# Binding a strand edge and a helical face on a MaoC-like domain

This site on a bacterial MaoC-like domain-containing protein poses two chemical problems at once. An exposed β-strand edge offers backbone groups that need hydrogen-bond partners, while the helices beside it present aromatic and aliphatic side chains. A 64-residue minibinder, with one strand and three helices, has to fit both surfaces.

No affinities have been measured here: every structure and outcome is a computed prediction.

Target: MVRYFSDVEIGEEMGPLKRVVNRSDVVAFSNIWRNEESLAGPTFFTDSEEAQREGLPGVIVPGPMSMAFLAQLLTTWAEGGWVRKLDVVFRQTVPHDTPLQIVGIVTDKYEAEGEGCVECDLYLEKEDGDRLVGGQAILVLPFESERT

Starting binder: MREYPKRVSLDAEENNDKELAILEALAVAISSPDEEEIEEARRRITEVLKEEGMTFDEFERLFN

Backbone model:
């Protein structure tokens, strides 16, 4: 159902999206853009020996995968809208096999240049509240006058 | 080797519309139960990467 600018309240919560990422999920993610003739060697996202060479405590969730979860939260919430800006700070690596939640909260709404804009804070965190990734986004939502 | 905190800023009006498009397609591909949606998302990602002259490994490095 389309979310109109007028429907949004400051302090409104988004999510939670709940995720647990294992090795096969990371492999499936990596295969999205690969074809049968494209070979990928071990990466620090999927191979513990490679992670050790990079100085990491173990395999991690790829940054683009974490960003895709944040984008999914936004696009699921903002049906009929679009993401204008996504600013993210990776504070810690995101581990495999750990329950995560992706959440957001509306912090502001305003009209600018004929568009309905909504700002929000975002977090990717462990269930204990340990915030691994934080950020902000600006969304553009339709006006009710644009209903078709 | 990797330094934290690491900051990534994508703004559709400051020439990051392609990166945002890739992320939105990735969001579809990792969540969709529909193989046709996944395949369309793959095609879109490949198309955008080609337009940017970028491999996916190079795209991943923007975030890692």
């Amino acid at each position: 159902m389309v979310r109109y600018f007028s429907d949004v309240e400051i302090g409104e919560e988004m999510g939670p999206l709940k995720r647990v990422v294992n090795r096969s999920d990371v492999v499936a993610f990596s295969n999205i853009w690969r074809n049968e003739e494209s070979l990928a060697g071990p990466t620090f996202f999927t191979d513990s020996e490679e992670a050790q060479r990079e100085g990491l405590p173990g395999v991690i969730v790829p940054g683009p995968m974490s960003m895709a979860f944040l984008a999914q939260l936004l696009t699921t919430w903002a049906e009929g809208g679009w993401v204008r800006k996504l600013d993210v700070v990776f504070r810690q690596t995101v581990p495999h096999d750990t329950p995560l939640q992706i959440v957001g909260i509306v912090t502001d709404k305003y009209e600018a240049e004929g568009e309905g804009c909504v700002e929000c804070d975002l977090y990717l965190e462990k269930e204990d509240g340990d915030r691994l990734v934080g950020g902000q986004a600006i969304l553009v939502l339709p006006f009710e006058s644009e209903r078709t | 080797m990797r330094e934290y905190p690491k900051r990534v800023s994508l703004d559709a009006e400051e020439n990051n519309d392609k990166e945002l498009a890739i992320l939105e397609a990735l969001a579809v591909a990792i969540s969709s139960p529909d193989e046709e949606e996944i395949e369309e998302a793959r095609r879109r990602i490949t198309e955008v990467l080609k337009e940017e002259g970028m491999t996916f490994d190079e795209f991943e490095r923007l975030f890692n």

In each round, a script mutates the baseline, the best design so far. Mutations always refer to the binder.

## The strand and its neighbours

Round 1 tries L10V+E24R. Binder L10 makes a backbone hydrogen bond with target L86, and binder E24 rests against target T75. Predicted binding is weaker. Both contacts survive, although the binder's first helix shifts, with its A27 trading target A71 for A68. The shorter valine may fill its space less well, but the contacts give no clear explanation.

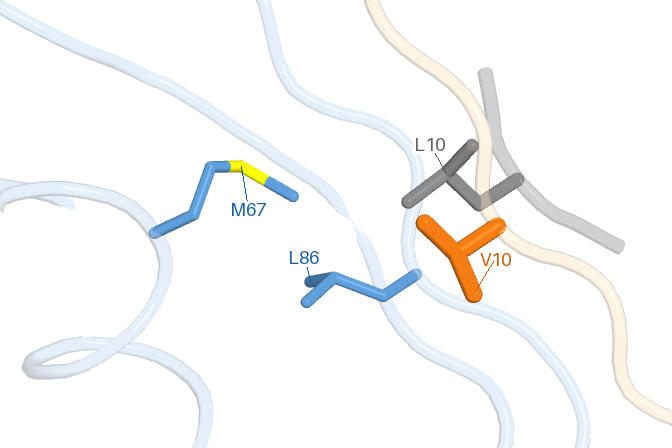
L10V near target M67 and L86, with the old side chain gray, the new one orange and target residues blue. In every panel, a dashed line is a polar contact in that particular model; the text goes by what most predictions agree on, which may be fewer bonds.

Round 2 brings M1V+P5W. Binder M1 grazes target E54, while P5 lies loosely by the target's V89, F90 and R91. The pair is predicted to be harmful. V1 finds no steady partner, and W5 reaches target R91, but binder Y4 loses both F90 and R91. The bulky indole may displace its neighbour.

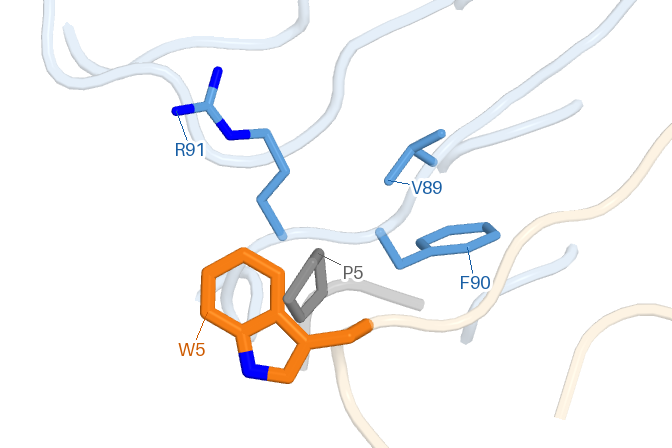
P5W beside target V89, F90 and R91.

In round 3, M1L+L26F changes the same terminal methionine and a leucine lying against target F29 and I32. Predicted binding weakens. L1 meets target F44 and E54, and F26 adds target W33, but binder A27 and I30 lose target A71 and A68, respectively. A rigid ring may be awkward here, even among hydrophobic partners.

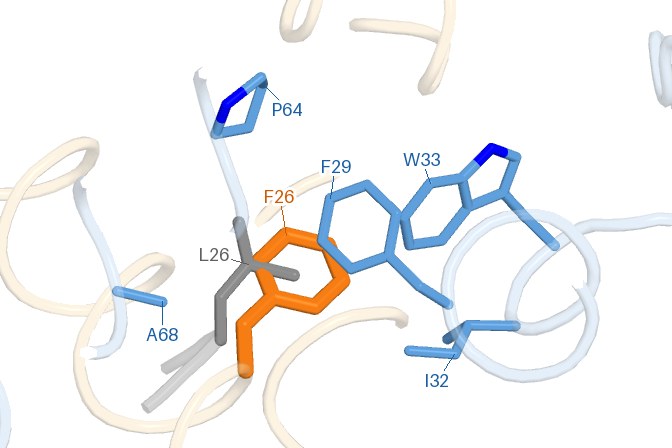
L26F among target F29, I32, W33, P64 and A68.

Round 4 combines L10S, at the residue paired with target L86, and F63I, at a ring covering target G63, P64 and M67. Predicted binding is far weaker, and the binder has no reliable placement. Both mutations remove nonpolar surface, a plausible cause, though their shares cannot be separated.

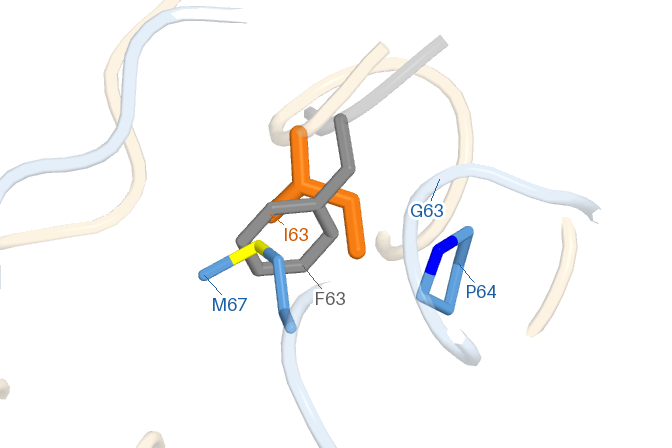
F63I with target G63, P64 and M67.

Round 5 tests P5Y+K6Y+A27H. Binder P5 makes only glancing contacts, K6 pairs with the backbone of target F90, and A27 sits against target A71 and Q72. Together they are predicted to be harmful. Both tyrosines hydrogen-bond to F90 and lean on it, while binder V8 loses that ring. H27 touches target A68 and Q72, and binder I30 loses A68. The larger side chains may crowd out existing packing.

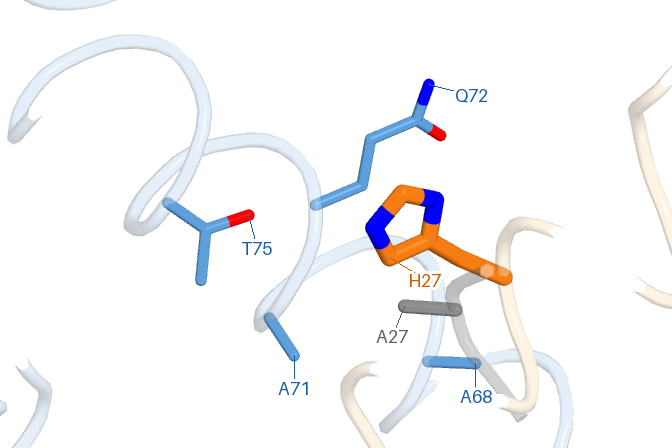
A27H facing target A68, A71, Q72 and T75.

Round 6 introduces R2N+L10Q+A27S, at residues touching target L56, L86, and A71 with Q72, respectively. Predicted binding is much weaker, with no dependable model of the complex. Glutamine and serine put polar groups where nonpolar ones were, and burying them without hydrogen-bond partners could be costly.

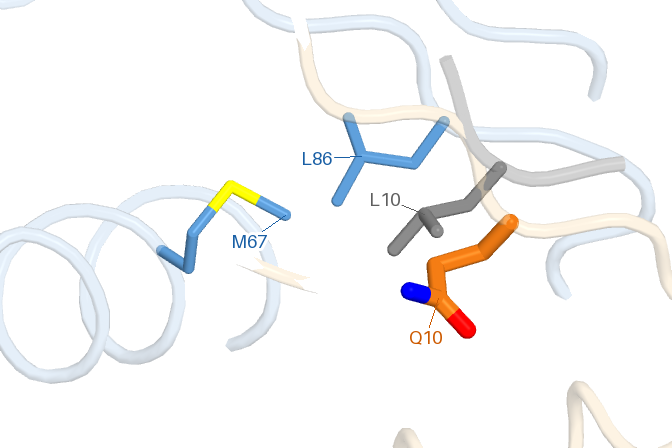
L10Q near target M67 and L86.

## The helical face

Round 7 makes M1L+I30L+E60D. Binder M1 brushes target E54, I30 contacts target F29, A68 and F69, and E60 lies on target P64. The set is predicted to be harmless, but without a gain the baseline stays. L1 meets target E54 and L56, L30 turns toward F29 and M65, and the shorter D60 only skims P64. Since M1L is tolerated here, L26F becomes the likelier source of the loss in round 3.

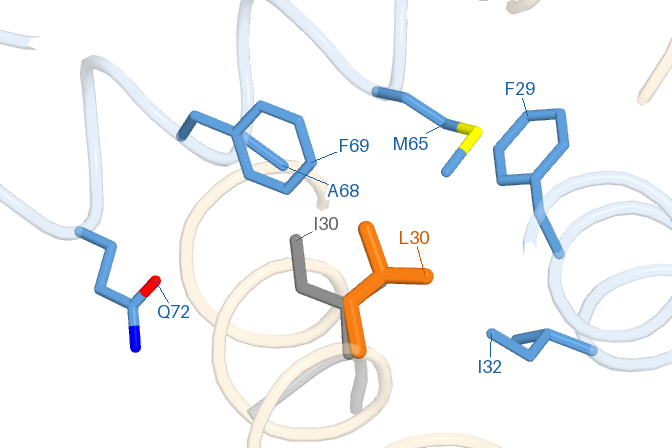
I30L among target F29, M65, A68 and F69.

Round 8 applies L26Q+A29D+F59L. Binder L26 touches target F29 and I32, binder A29 also touches I32, and binder F59 grazes target P64. The combination is predicted to be severely harmful, and no convincing complex forms in the model. An amide and a carboxylate probably suit this oily patch poorly, and shrinking F59 could also loosen the binder's own packing.

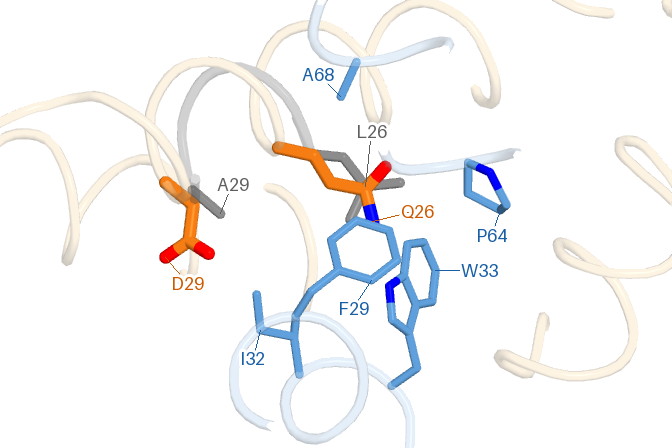
L26Q and A29D near target F29, I32 and W33.

Round 9 pairs E24L with T46K. Binder E24 contacts target T75, whereas T46 has no steady partner. Predicted binding is stronger, and both mutations enter the baseline. K46 lies against target W33, and L24 lightly touches target A71, T75 and V83. Binder V8 and L10 also gain target M67. Lysine's long chain suits an indole face, and leucine removes a charge near nonpolar groups, so either could contribute.

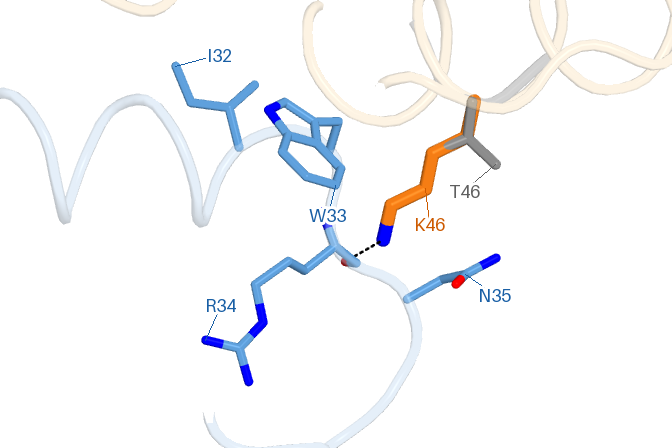
T46K beside target I32, W33, R34 and N35.

## The N-terminal loop, strand and helix contacts

Round 10 tries R2L+R42K. In this baseline, binder R2 has no steady contact and R42 rests on target I32. The pair is predicted to be helpful and is carried forward. L2 settles against target F44 and L56, while K42 keeps I32. The added hydrophobic contact may help, but this round cannot separate it from the change at 42.

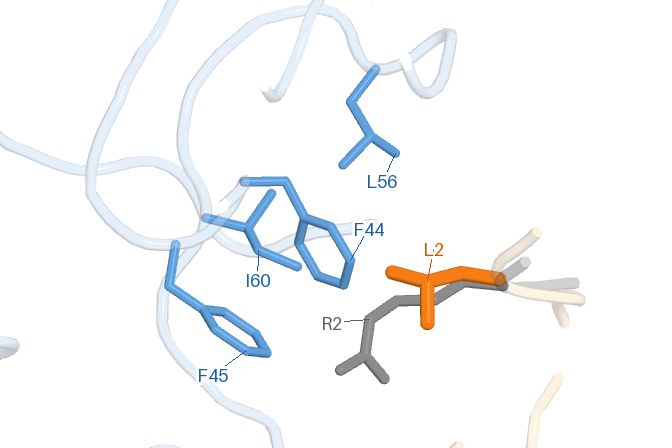
R2L near target F44, F45, L56 and I60.

Round 11 tests L10I+D11S. Binder L10 now touches target M67 as well as pairing with L86, and D11 lies along target K85. Predicted binding is far weaker. I10 retains both contacts, but S11 hardly reaches K85, and binder A12 and E13 lose packing against target R84, along with E13's salt bridge. Isoleucine's branching near the backbone, or the loss of an acid beside two basic residues, may unsettle this end of the strand.

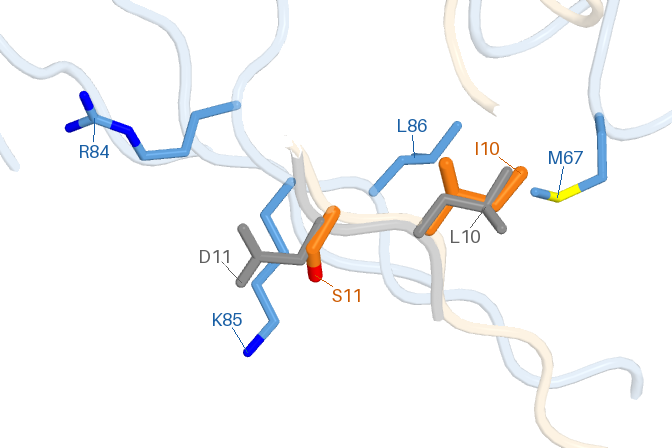
L10I and D11S with target M67, R84, K85 and L86.

Round 12 combines L23I+I30L+K42I. Binder L23 touches target M67, A68 and A71, I30 touches F69, and K42 touches I32. Here predicted binding is stronger, and all three join the baseline. I23 lies on target P64 and M67, L30 on F29 and M65, and I42 on I32 and W33. Binder F56 and F59 also gain target P64, suggesting that the helices seat better as a group. I30L brought no gain in round 7's combination, so it may not be the driver.

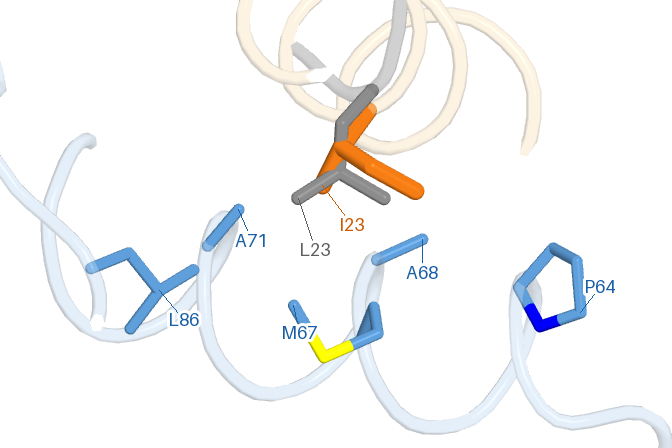
L23I among target P64, M67, A68, A71 and L86.

## The rim and the packing beside it

Round 13 makes L2R+E14G+I42K. Binder L2 contacts target F44 and L56, E14 has no steady partner, and I42 contacts target I32 and W33. Predicted binding is about the same, so the baseline stands. R2 keeps F44, K42 keeps I32, and G14 stays unengaged. Binder L49 picks up W33 as K46 loses it, perhaps compensating. Neither L2 nor I42 looks essential, despite arriving in helpful rounds.

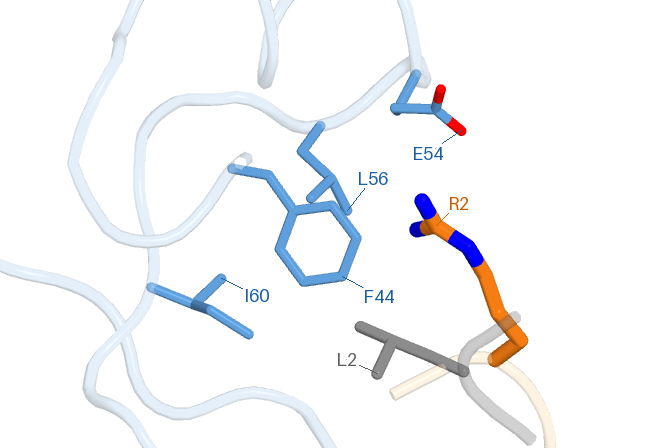
L2R near target F44, E54, L56 and I60.

In round 14, E13G+E60S replaces one binder glutamate that forms a salt bridge with target R84 and another lying on target F45 and P64. The pair is predicted to be harmless and is not adopted. The bridge disappears, while S60 retains P64. Exposed ion pairs compete with water and often contribute little, so losing this bridge probably does not explain round 11 by itself.

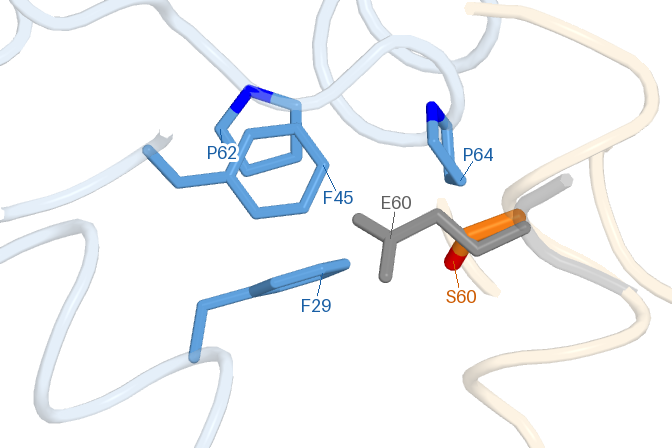
E60S with target F29, F45, P62 and P64.

Round 15 tries R7F+L10V. Binder R7 lies on target V89, and L10 touches target M67 while pairing with L86. Predicted binding becomes weaker. F7 keeps V89, and V10 keeps the backbone bond but packs against L86 instead of M67. Every replacement of L10 has accompanied a loss, suggesting that leucine's reach and shape matter, although none was tested alone.

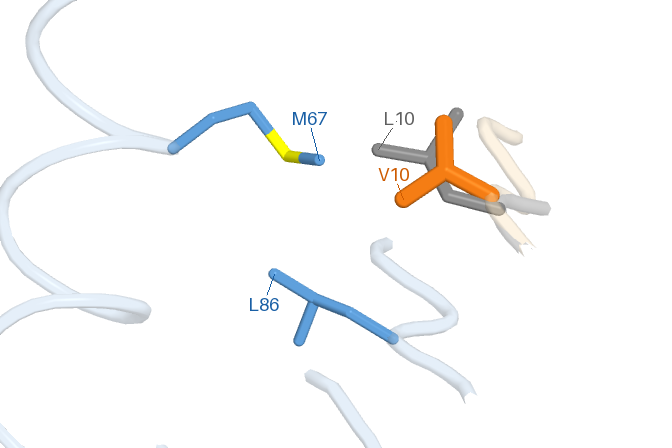
L10V beside target M67 and L86.

Round 16 introduces D11N+A12F+F59H. Binder D11 touches target K85, A12 packs against target R84 and bonds to its backbone, and F59 contacts target P64. These mutations are predicted to be very harmful, leaving no trustworthy binding arrangement. Losing the acid at 11 echoes round 11, but crowding at 12 or a more polar ring at 59 could equally be responsible.

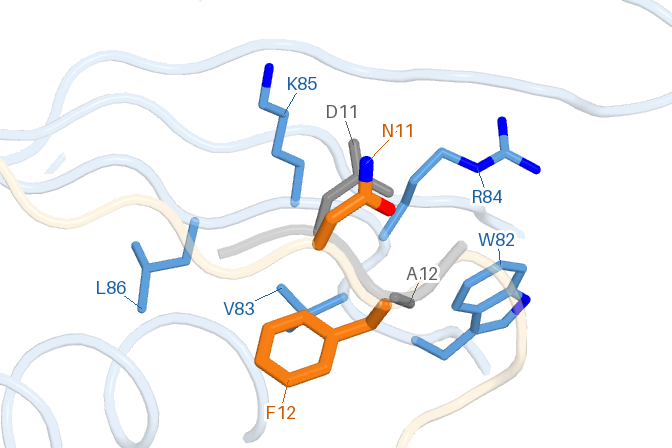
A12F and D11N along target W82 to L86.

Round 17 tests L2R+A29I+L30I. Binder L2 contacts target F44 and L56, A29 now has no steady partner, and L30 contacts target F29 and M65. Predicted binding is essentially unchanged, and the baseline is retained. R2 forms a salt bridge with target E54, I29 reaches W33, and I30 returns to A68 and F69, with a backbone hydrogen bond to target R19. Binder I42 loses W33, so these positions seem to trade contacts of similar value.

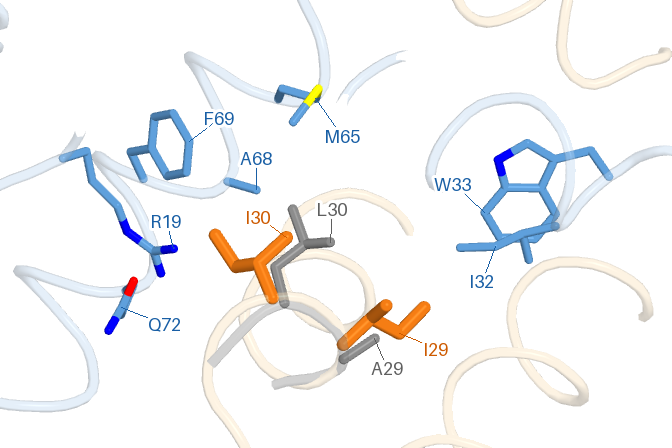
L30I and A29I near target R19, W33, M65, A68 and F69.

## The whole interface

The best design is the baseline from round 12, carrying R2L+L23I+E24L+I30L+R42I+T46K relative to the start. Its predicted binding is far stronger, and its interface is modelled with confidence.

Final binder: MLEYPKRVSLDAEENNDKELAIILALAVALSSPDEEEIEEAIRRIKEVLKEEGMTFDEFERLFN

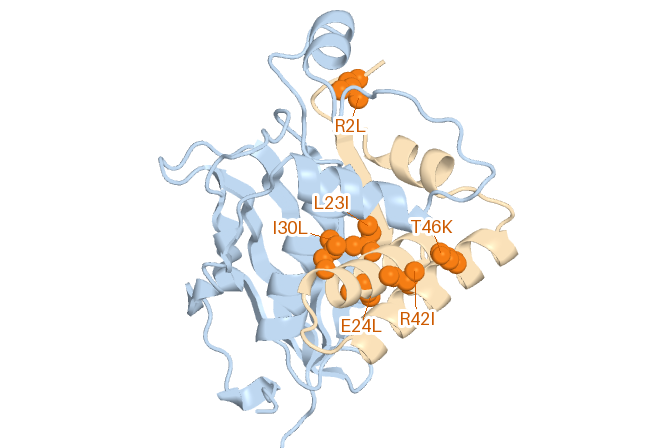
The final complex, with the target pale blue, the binder pale orange and side chains that differ from the start as orange spheres.

The predictions favor a binder strand whose residues 6, 8, 10 and 12 pair with the backbone of target F90, V88, L86 and R84. Along it, they favor leucine at 10, reaching target M67, and keeping aspartate at 11 beside target K85. Backbone pairing alone appears insufficient, since designs predicted to be weaker often preserve it.

On the helical face, they favor aliphatic side chains at binder 23, 24, 26 and 30, a small alanine at 27, and phenylalanines retained at 59 and 63 around target P64. Target I32 and W33 suit the hydrocarbon portions of isoleucine or lysine at binder 42 and lysine at 46. Binder positions 2, 13, 14 and 60 appear more forgiving.

The changes to avoid are polar replacements at binder 10, 26, 27 and 29, β-branched residues at 10, and large rings at 5, 12, 26 or 27. Because every mutation came with others, these preferences remain inferences from combinations.